The residue to look at first on this target is a tryptophan. It sits on a strand with a lysine right beside it, so a binder meets a broad aromatic face and a positive charge almost in the same spot. The target is the divalent-cation tolerance protein CutA from Bacillota, and the binder is a nanobody. Structures and binding outcomes alike are computed here, not measured in a lab.

Target sequence: MKYCMIEVAFGIKKEANKAVDELLNKRLVASCQILESNSIWNWKQKREQSKEYIVLMKTQFYLQNKIYNVIKNIHSYECFEFAVFELSSCNEDYLNWIESETNK

Starting nanobody: EVQLQESGGGLVQAGGSLRLSCAASGSTISTYSMGWYRQAPGKQREVVAVIKSDGSASYVDSVKGRFTISRDNAKNTVYLQMNSLKPEDTAVYYCNVAASGGLGAHEWGKGTLVTVSS

Folding the sequences together gives this model.
């Protein structure tokens, strides 16, 4: 059984909140954290930045496609970052929590 | 490449209204989610409204009920109707593809200044 953290960026906080609520209600994620960020990047030799909301999710790896589809339907952006970080290690009681709280 | 030009800004008293326009050239924008952003002096640029290709719209809480984003695909143009303007709406307003970071980004225009006086 593989476990992961998934990171998604939103521009609109209400959409991040809606995504978290829907994912938890569907038992697709065990827990979420919402962080406010100053996202910074280069574009054509110009430094750009924007306020965003980063959602960190803890879940089972095999659920990532279902999670993406839920987020895609809520997210208003044309393109958004969706990154899956496989957990190489984590304490056993937390892994058991993730498994017990997510629906197969 | 898409070139975007914002217009319609100006000086307005609190409670007033303005309509911003974002005209696109070079390519059609009808298939993209488009956003209006704003940047106040000393603040981060932030999205305030997004319109998807199907016409559905999303708003940040601070403008919901007061601002309306719309599109006219025949004119390759996106609009922001701003009603009940408040001094805190004072900013330079920009349009672009609604996307995280550099994903799908197009070159930003000069923006259009909106100043709301009390």
């Amino acid at each position: 059984m593989k476990y992961c953290m998934i990171e998604v960026a939103f521009g609109i906080k209400k959409e991040a909140n809606k995504a978290v609520d829907e994912l938890l209600n569907k038992r697709l994620v065990a827990s979420c954290q919402i962080l406010e960020s100053n996202s910074i990047w280069n574009w054509k030799q110009k430094r750009e930045q924007s306020k965003e909301y980063i959602v960190l999710m803890k879940t089972q790896f095999y659920l990532q496609n279902k999670i993406y589809n839920v987020i895609k339907n809520i997210h208003s952006y044309e393109c958004f970052e969706f990154a899956v970080f496989e957990l190489s290690s984590c304490n056993e009681d937390y892994l058991n929590w993730i498994e017990s709280e997510t629906n197969k | 490449e898409v070139q975007l030009q914002e217009s319609g800004g100006g000086l307005v008293q609190a409670g007033g209204s303005l309509r911003l326009s974002c005209a696109a050239s070079g390519s059609t924008i009808s298939t993209y989610s488009m956003g209006w952003y704003r940047q106040a002096p000393g603040k981060q640029r932030e999205v305030v409204a997004v319109i998807k290709s199907d016409g559905s719209a999303s708003y940040v809480d601070s403008v919901k009920g007061r601002f309306t984003i719309s599109r006219d695909n025949a004119k390759n143009t996106v609009y922001l109707q701003m009603n009940s303007l408040k001094p805190e709406d004072t900013a330079v307003y920009y349009c672009n593809v609604a996307a995280s970071g550099g994903l799908g980004a197009h070159e930003w225009g000069k923006g259009t200044l909106v100043t709301v006086s009390s």

Numbering just counts along each chain, so don't expect Kabat or IMGT positions. The tryptophan is Trp43 and its neighbour is Lys44. In the starting model, the binder's Ala105 packs against Trp43 and its Glu1 forms a salt bridge with Lys44. Further along, the binder's CDR3 runs beside the target's Tyr77 to Glu81 loop, while CDR1 and CDR2 cover Ser76, Tyr77 and Glu78. Each mutant below is made on the baseline, meaning the best design so far.

The first mutant is p.Tyr32Arg/p.Glu107Met. Tyr32, in CDR1, packs on the target's Glu78, and Glu107, late in CDR3, only grazes Trp43 and Lys44. With both changes in place, the binder is predicted to roughly match the baseline, which stays as it is. Arg32 gains a salt bridge with Glu78, while Met107 makes slight contact with Trp43. Ser33 loses a hydrogen bond to the backbone of Ser76, which may offset the new charge pair.

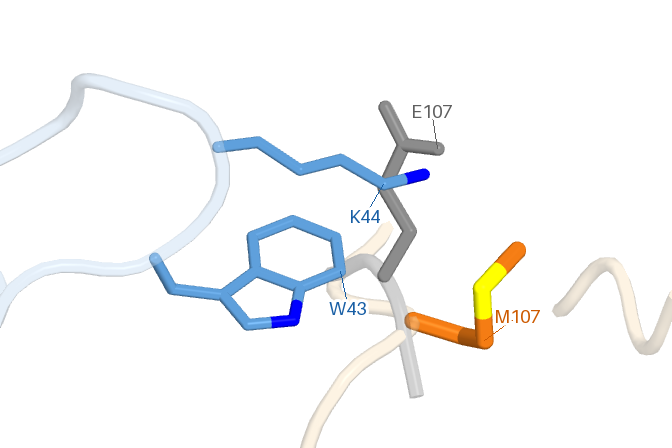
p.Glu107Met beside target residues Trp43 and Lys44, with the old side chain in gray, the new one in orange and the target in blue. Here and below, any dashes link polar atoms that lie close in one sampled model; the discussion ignores those that don't recur across predictions.

Next is p.Ser58Gly/p.Glu107Asp. Ser58, in CDR2, hydrogen-bonds to the target's Glu15; Glu107 is the same lightly placed residue as before. Predicted affinity for the double mutant goes up, and both changes join the baseline. Asp107 now hydrogen-bonds to Trp43 and forms a salt bridge with Lys44, while Gly58 has only faint contact with Ile12 and Glu15. A negative charge meeting a lysine is a plausible contributor, but the two changes come together, so neither can claim the gain.

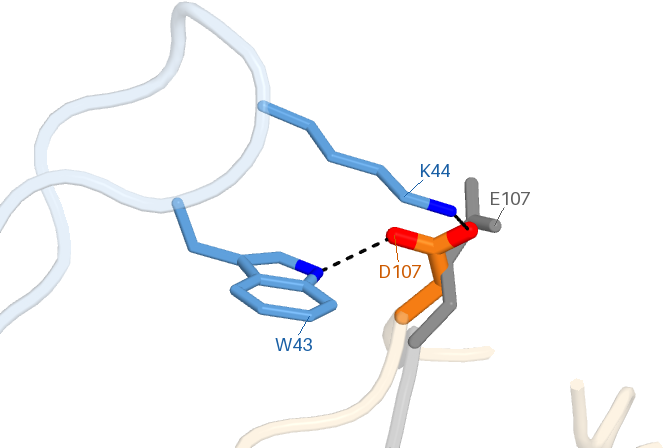
p.Glu107Asp beside target residues Trp43 and Lys44.

p.Ala99Thr changes a small CDR3 residue that packs on the target's Cys79. Introduce it and what you get is a predicted decline in binding, so the baseline holds. Thr99 has only loose contact with Tyr77 and Cys79, and neighbouring Ser100 loses its backbone pairing with Cys79. The likely reason is that threonine is bulkier than this spot readily takes.

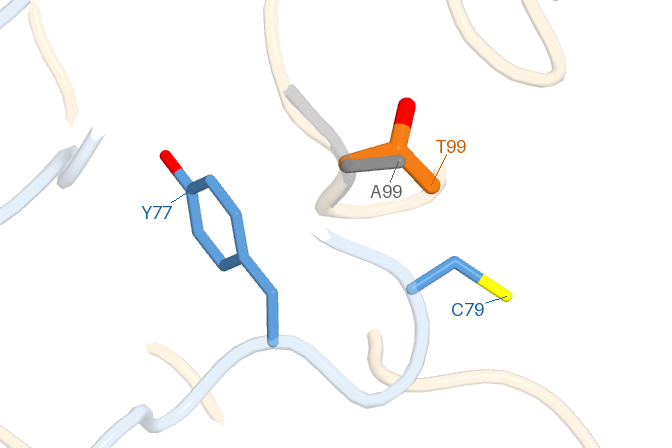
p.Ala99Thr beside target residues Tyr77 and Cys79.

p.Gly101Arg/p.Gly102Tyr fills in two adjacent CDR3 glycines. Gly101 uses its backbone to hydrogen-bond to the target's Glu52, and Gly102 lightly touches Trp41. Together, the changes are predicted to decrease the binder's affinity for the target, and neither is kept. Arg101 makes salt bridges with Glu52 and Glu81, but Tyr102 finds no steady contact, and Ala99 stops packing on Cys79. Perhaps two large side chains disturb the loop more than the new charge pairs repay.

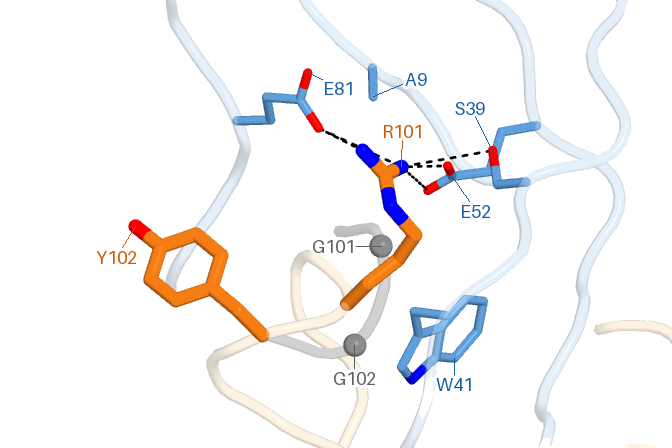
p.Gly101Arg/p.Gly102Tyr with target residues Ala9, Ser39, Trp41, Glu52 and Glu81.

p.Ser100Ala/p.Gly101Arg pairs that arginine with a change next door. Ser100's side chain hydrogen-bonds to the backbone of Ala9 and Glu81, its own backbone pairs with Cys79, and it packs on Phe80 and Glu81. Gly101 still holds Glu52 through its backbone. Versus the baseline, the double mutant is predicted to bind far worse. Ala100 keeps the backbone pairing and the packing, and Arg101 again reaches Glu52 and Glu81. What disappears at position 100 is the hydroxyl's hydrogen bonding, a reasonable suspect, though the arginine is there too.

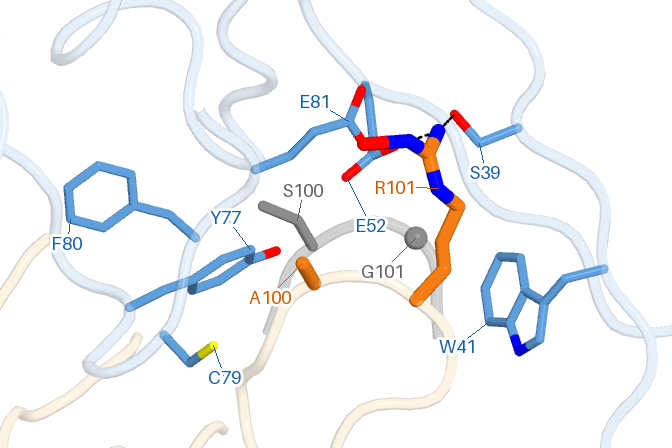
p.Ser100Ala/p.Gly101Arg with target residues Ser39, Trp41, Glu52, Tyr77, Cys79, Phe80 and Glu81.

p.Ser100Ala/p.Gly102Tyr touches the same well-connected serine, plus the glycine that lies lightly against Trp41. With both in place, the binder is predicted to underperform the baseline by a wide margin. The model can't place either new residue reliably, so there are no new contacts to interpret. Losing the serine's hydroxyl and adding a bulky ring could each contribute.

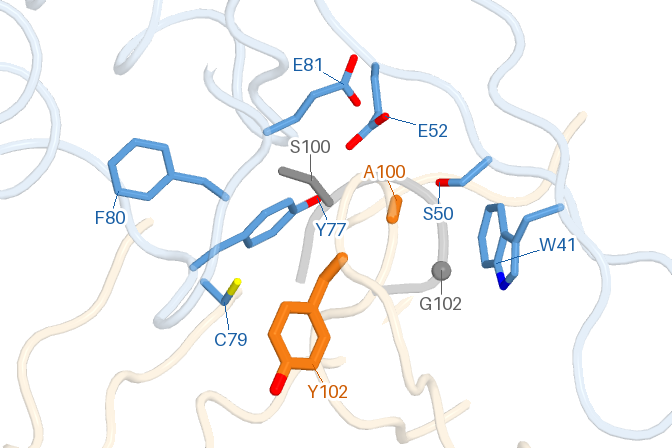
p.Ser100Ala/p.Gly102Tyr with target residues Trp41, Ser50, Glu52, Tyr77, Cys79, Phe80 and Glu81.

p.Asp107Ala goes back to the aspartate that hydrogen-bonds to Trp43 and salt-bridges to Lys44. Predicted affinity for this mutant drops sharply, and the aspartate stays. No dependable placement comes out for Ala107. Alanine has no charge to offer Lys44, which probably matters here, and this time the change stands alone.

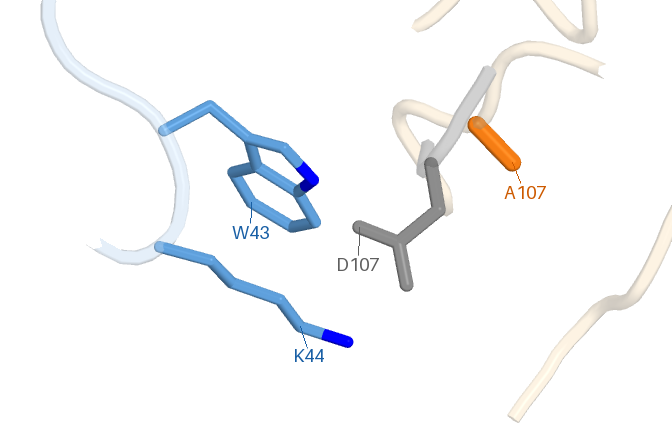
p.Asp107Ala beside target residues Trp43 and Lys44, with the variant laid onto the earlier design's pose.

p.Ala99Thr/p.Gly101Arg combines two changes already seen separately. Ala99 packs on Cys79, and Gly101's backbone hydrogen-bonds to Glu52. Introduce the pair and what you get is a decline in predicted binding. Thr99's side chain now hydrogen-bonds to the backbone of Cys79, and Arg101 packs on Trp41 and salt-bridges to Glu52 and Glu81. Meanwhile, Ser33 in CDR1 loses its hydrogen bonds to Glu78, so the new contacts may simply cost others.

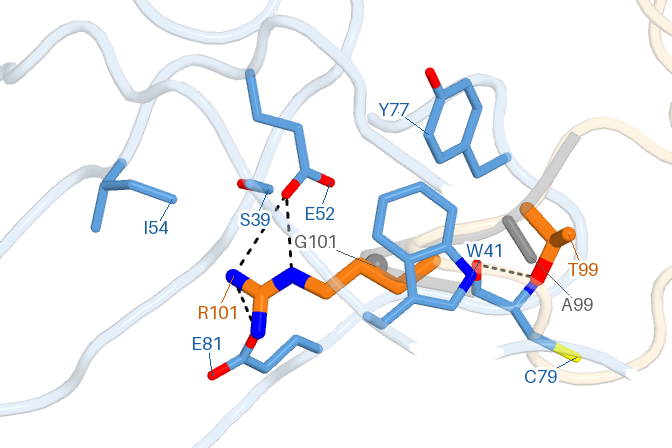
p.Ala99Thr/p.Gly101Arg with target residues Ser39, Trp41, Glu52, Ile54, Tyr77, Cys79 and Glu81.

p.Asp107Ile puts a branched, greasy side chain where the aspartate meets Trp43 and Lys44. The change is predicted to decrease the binder's affinity for the target by a large amount. The position of Ile107 is too uncertain to list contacts. As with alanine, the charge partner for Lys44 is gone, and the extra hydrophobic bulk doesn't appear to make up for it.

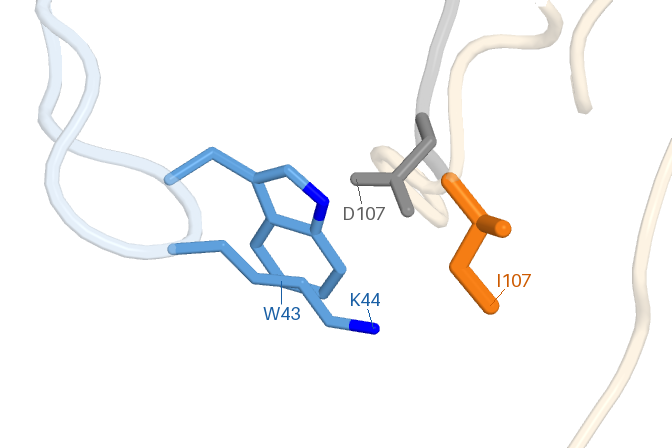
p.Asp107Ile beside target residues Trp43 and Lys44.

p.Ala99Phe/p.Gly101Arg tries a large aromatic at the alanine that packs on Cys79, with the arginine again replacing the glycine that bonds to Glu52. Versus the baseline, this mutant is predicted to bind far worse. Phe99 manages only slight contact with Tyr77 and Cys79, while Arg101 repeats its salt bridges to Glu52 and Glu81. Phenylalanine is probably too big for the space, but the arginine shares the blame.

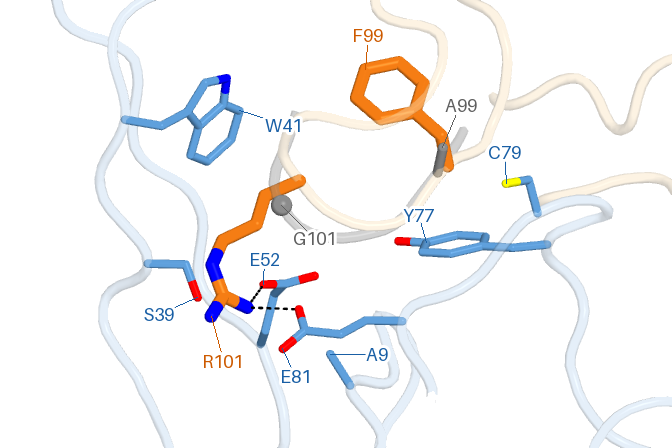
p.Ala99Phe/p.Gly101Arg with target residues Ala9, Ser39, Trp41, Glu52, Tyr77, Cys79 and Glu81.

p.Val50Ile/p.Ser100Tyr joins a small change in CDR2 to a large one in CDR3. Val50 packs on Ile12, Ser76 and Tyr77; Ser100 has its hydrogen bonds to the backbone of Ala9 and Glu81 and its pairing with Cys79. With both in place, the binder is predicted to fall far short of the baseline. Neither new side chain gets a trustworthy position. Tyrosine's size is the more obvious problem, but this mutant can't separate the two.

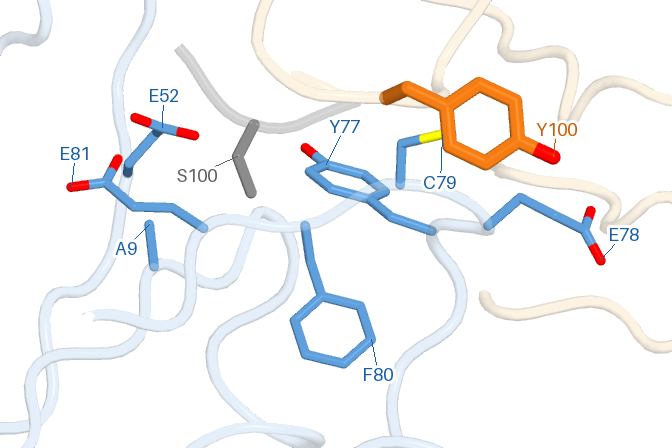
p.Ser100Tyr with target residues Ala9, Glu52, Tyr77, Glu78, Cys79, Phe80 and Glu81, with the variant laid onto the earlier design's pose.

p.Lys52Ser shortens a CDR2 side chain that packs on the target's Ser76. Predicted affinity for the mutant goes down steeply, and the lysine stays. The model gives no clear location for Ser52. Serine is much shorter, so it likely can't cover the same surface.

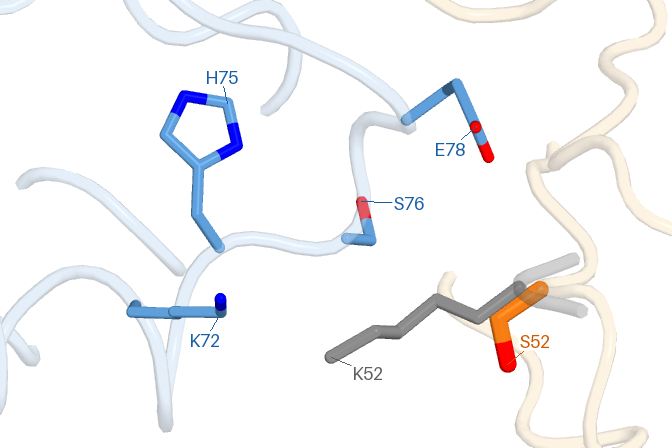
p.Lys52Ser with target residues Lys72, His75, Ser76 and Glu78.

p.Ala98Tyr enlarges the CDR3 alanine that packs on the target's Tyr77. Introduce it and what you get is a severe predicted decline in binding. Tyr98 has no reliable placement either. A second bulky ring probably doesn't fit where a methyl group sits against Tyr77.

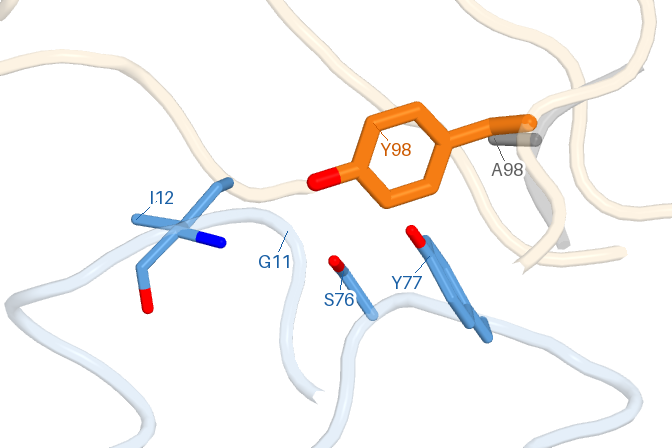
p.Ala98Tyr with target residues Gly11, Ile12, Ser76 and Tyr77.

p.Tyr32Leu returns to CDR1, where the baseline's Tyr32 is now only grazing Glu78. The change is predicted to increase the binder's affinity for the target, and Leu32 joins the baseline. Its own contact with Glu78 is just as slight. Elsewhere, Asp61 gains some packing on Lys14. That's little to go on, and the contacts don't really explain the gain.

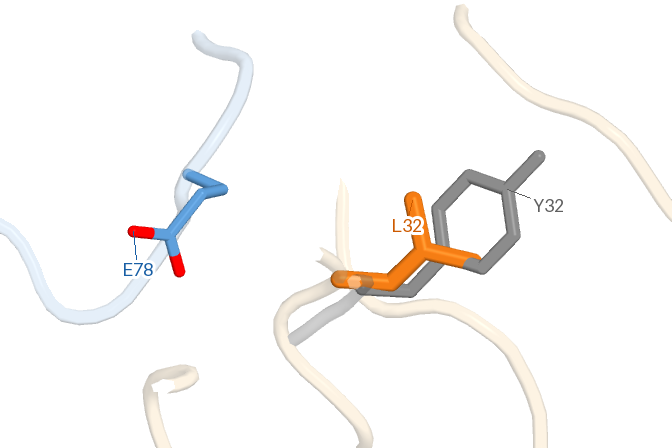
p.Tyr32Leu beside target residue Glu78.

p.Ser100Ala now comes without a partner. Ser100 hydrogen-bonds through its side chain to the backbone of Glu81, pairs with Cys79 through its backbone, and packs on Phe80 and Glu81. Versus the baseline, the mutant is predicted to bind far worse. Ala100 can't be placed with confidence. The swap removes little except a hydroxyl, so the lost side-chain hydrogen bond is the natural inference.

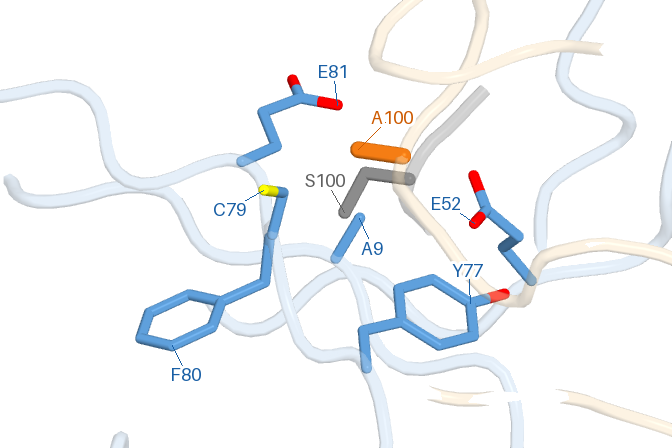
p.Ser100Ala with target residues Ala9, Glu52, Tyr77, Cys79, Phe80 and Glu81.

p.His106Asn sits between Ala105 and Asp107 in CDR3, where His106 just brushes Trp43. With the change in place, the binder is predicted to outperform the baseline, and Asn106 is carried forward. It brushes Trp43 in much the same way. Leu103 picks up packing on Phe80, while Asp61 loses its packing on Lys14. Nothing in the direct contacts accounts for the improvement.

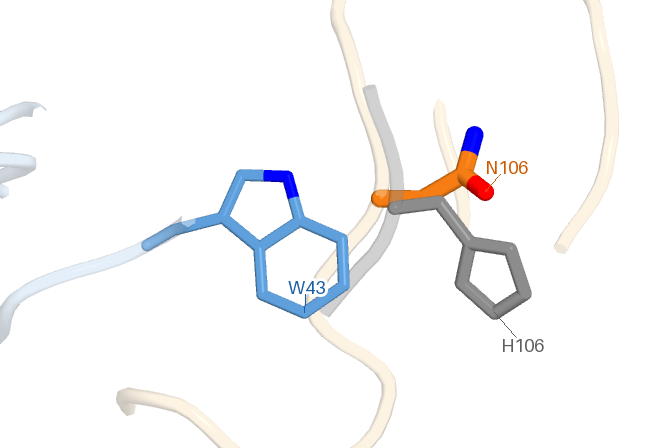
p.His106Asn beside target residue Trp43.

p.Gly102Tyr is tested alone this time, replacing the glycine that lightly touches Trp41. Predicted affinity for the mutant falls a long way. Tyr102 does pack on Trp41, yet Gly101 loses its backbone hydrogen bond to Glu52, Gln44 loses its bond to Asn38, and Lys52 stops packing on Glu78. The aromatic contact seems to cost more than it brings, probably because of the ring's bulk.

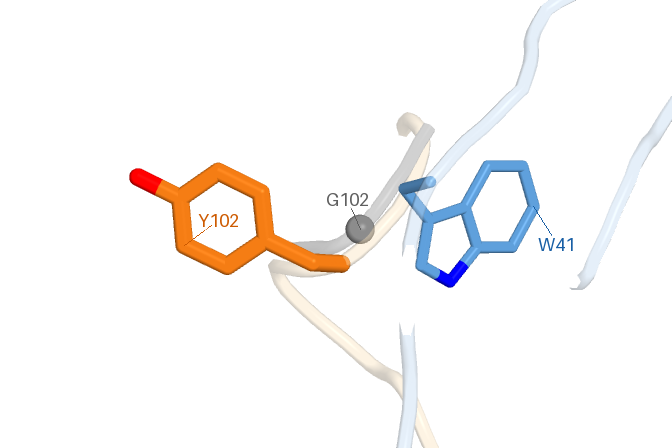
p.Gly102Tyr beside target residue Trp41.

p.Gly58Ser/p.Ala99Ser restores the original CDR2 serine and adds a hydroxyl at position 99. Gly58 only skims Ile12, Glu15 and Ser76; Ala99 packs on Cys79. Introduce both and what you get is a large predicted decline in binding. Ser58 regains its hydrogen bond to Glu15 and Ser99 still packs on Cys79, but Val50 lets go of Ile12 and Ser33's contacts rearrange. The contacts don't show which change does the harm.

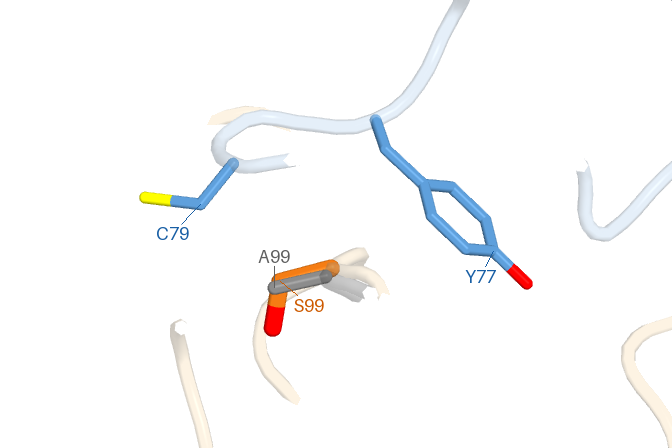
p.Ala99Ser beside target residues Tyr77 and Cys79.

p.Gly101Arg/p.Ala105Leu again swaps the glycine bonded to Glu52, and enlarges the alanine that packs on Trp43. The pair is predicted to decrease the binder's affinity for the target greatly. Arg101 forms its usual salt bridges with Glu52 and Glu81, but Leu105 has no steady contact, and Glu1 loses its salt bridge with Lys44. Leucine may be too large beside Trp43, though the arginine clouds the reading.

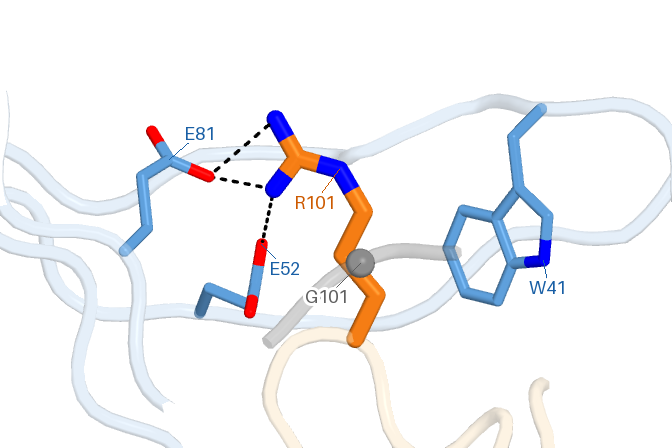
p.Gly101Arg with target residues Trp41, Glu52 and Glu81.

That leaves the p.His106Asn mutant as the overall best. It carries p.Tyr32Leu, p.Ser58Gly, p.His106Asn and p.Glu107Asp, and is predicted to bind far better than the start, with moderate confidence in the modelled interface.

Best design: EVQLQESGGGLVQAGGSLRLSCAASGSTISTLSMGWYRQAPGKQREVVAVIKSDGSAGYVDSVKGRFTISRDNAKNTVYLQMNSLKPEDTAVYYCNVAASGGLGANDWGKGTLVTVSS

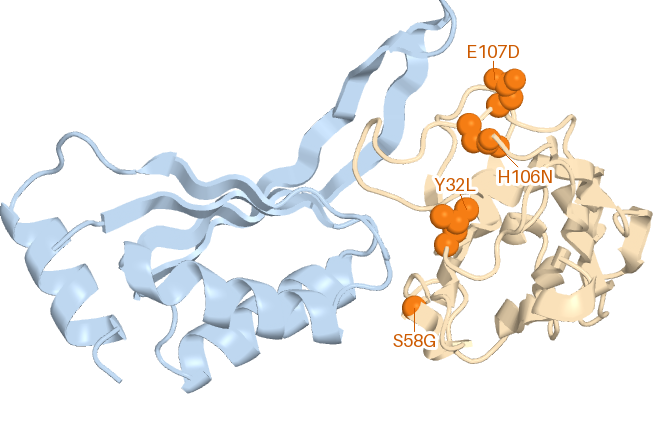
The whole final complex, with the target in pale blue, the binder in pale orange, and the side chains that differ from the start as orange spheres.

So what do the predictions favor against this target? Next to Trp43 and Lys44, they favor an aspartate at 107: alanine and isoleucine each fall far behind it on their own. Don't stretch that to any acid, since replacing the original glutamate with methionine, alongside p.Tyr32Arg, makes little difference.

Along the Tyr77 to Glu81 loop, they favor small residues. Position 100 wants serine, small and able to hydrogen-bond, because even alanine alone costs a lot. Position 98 wants alanine rather than tyrosine. Position 99 also favors alanine: threonine alone is worse, while phenylalanine and serine fail only in combinations. Keep Gly102, since tyrosine there is costly by itself. Gly101 looks worth keeping too, but arginine is never tried alone; what is clear is that its salt bridges to Glu52 and Glu81 never rescue a mutant. Ala105 carries a similar doubt.

In CDR2, keep a long side chain like Lys52 over Ser76. Gly58 belongs to the best design, but its own share is unproven. Leu32 and Asn106 each help alone in the predictions without a contact to explain it, so treat them as findings, not rules. Above all, avoid adding bulk to the middle of CDR3 just to gain a visible contact.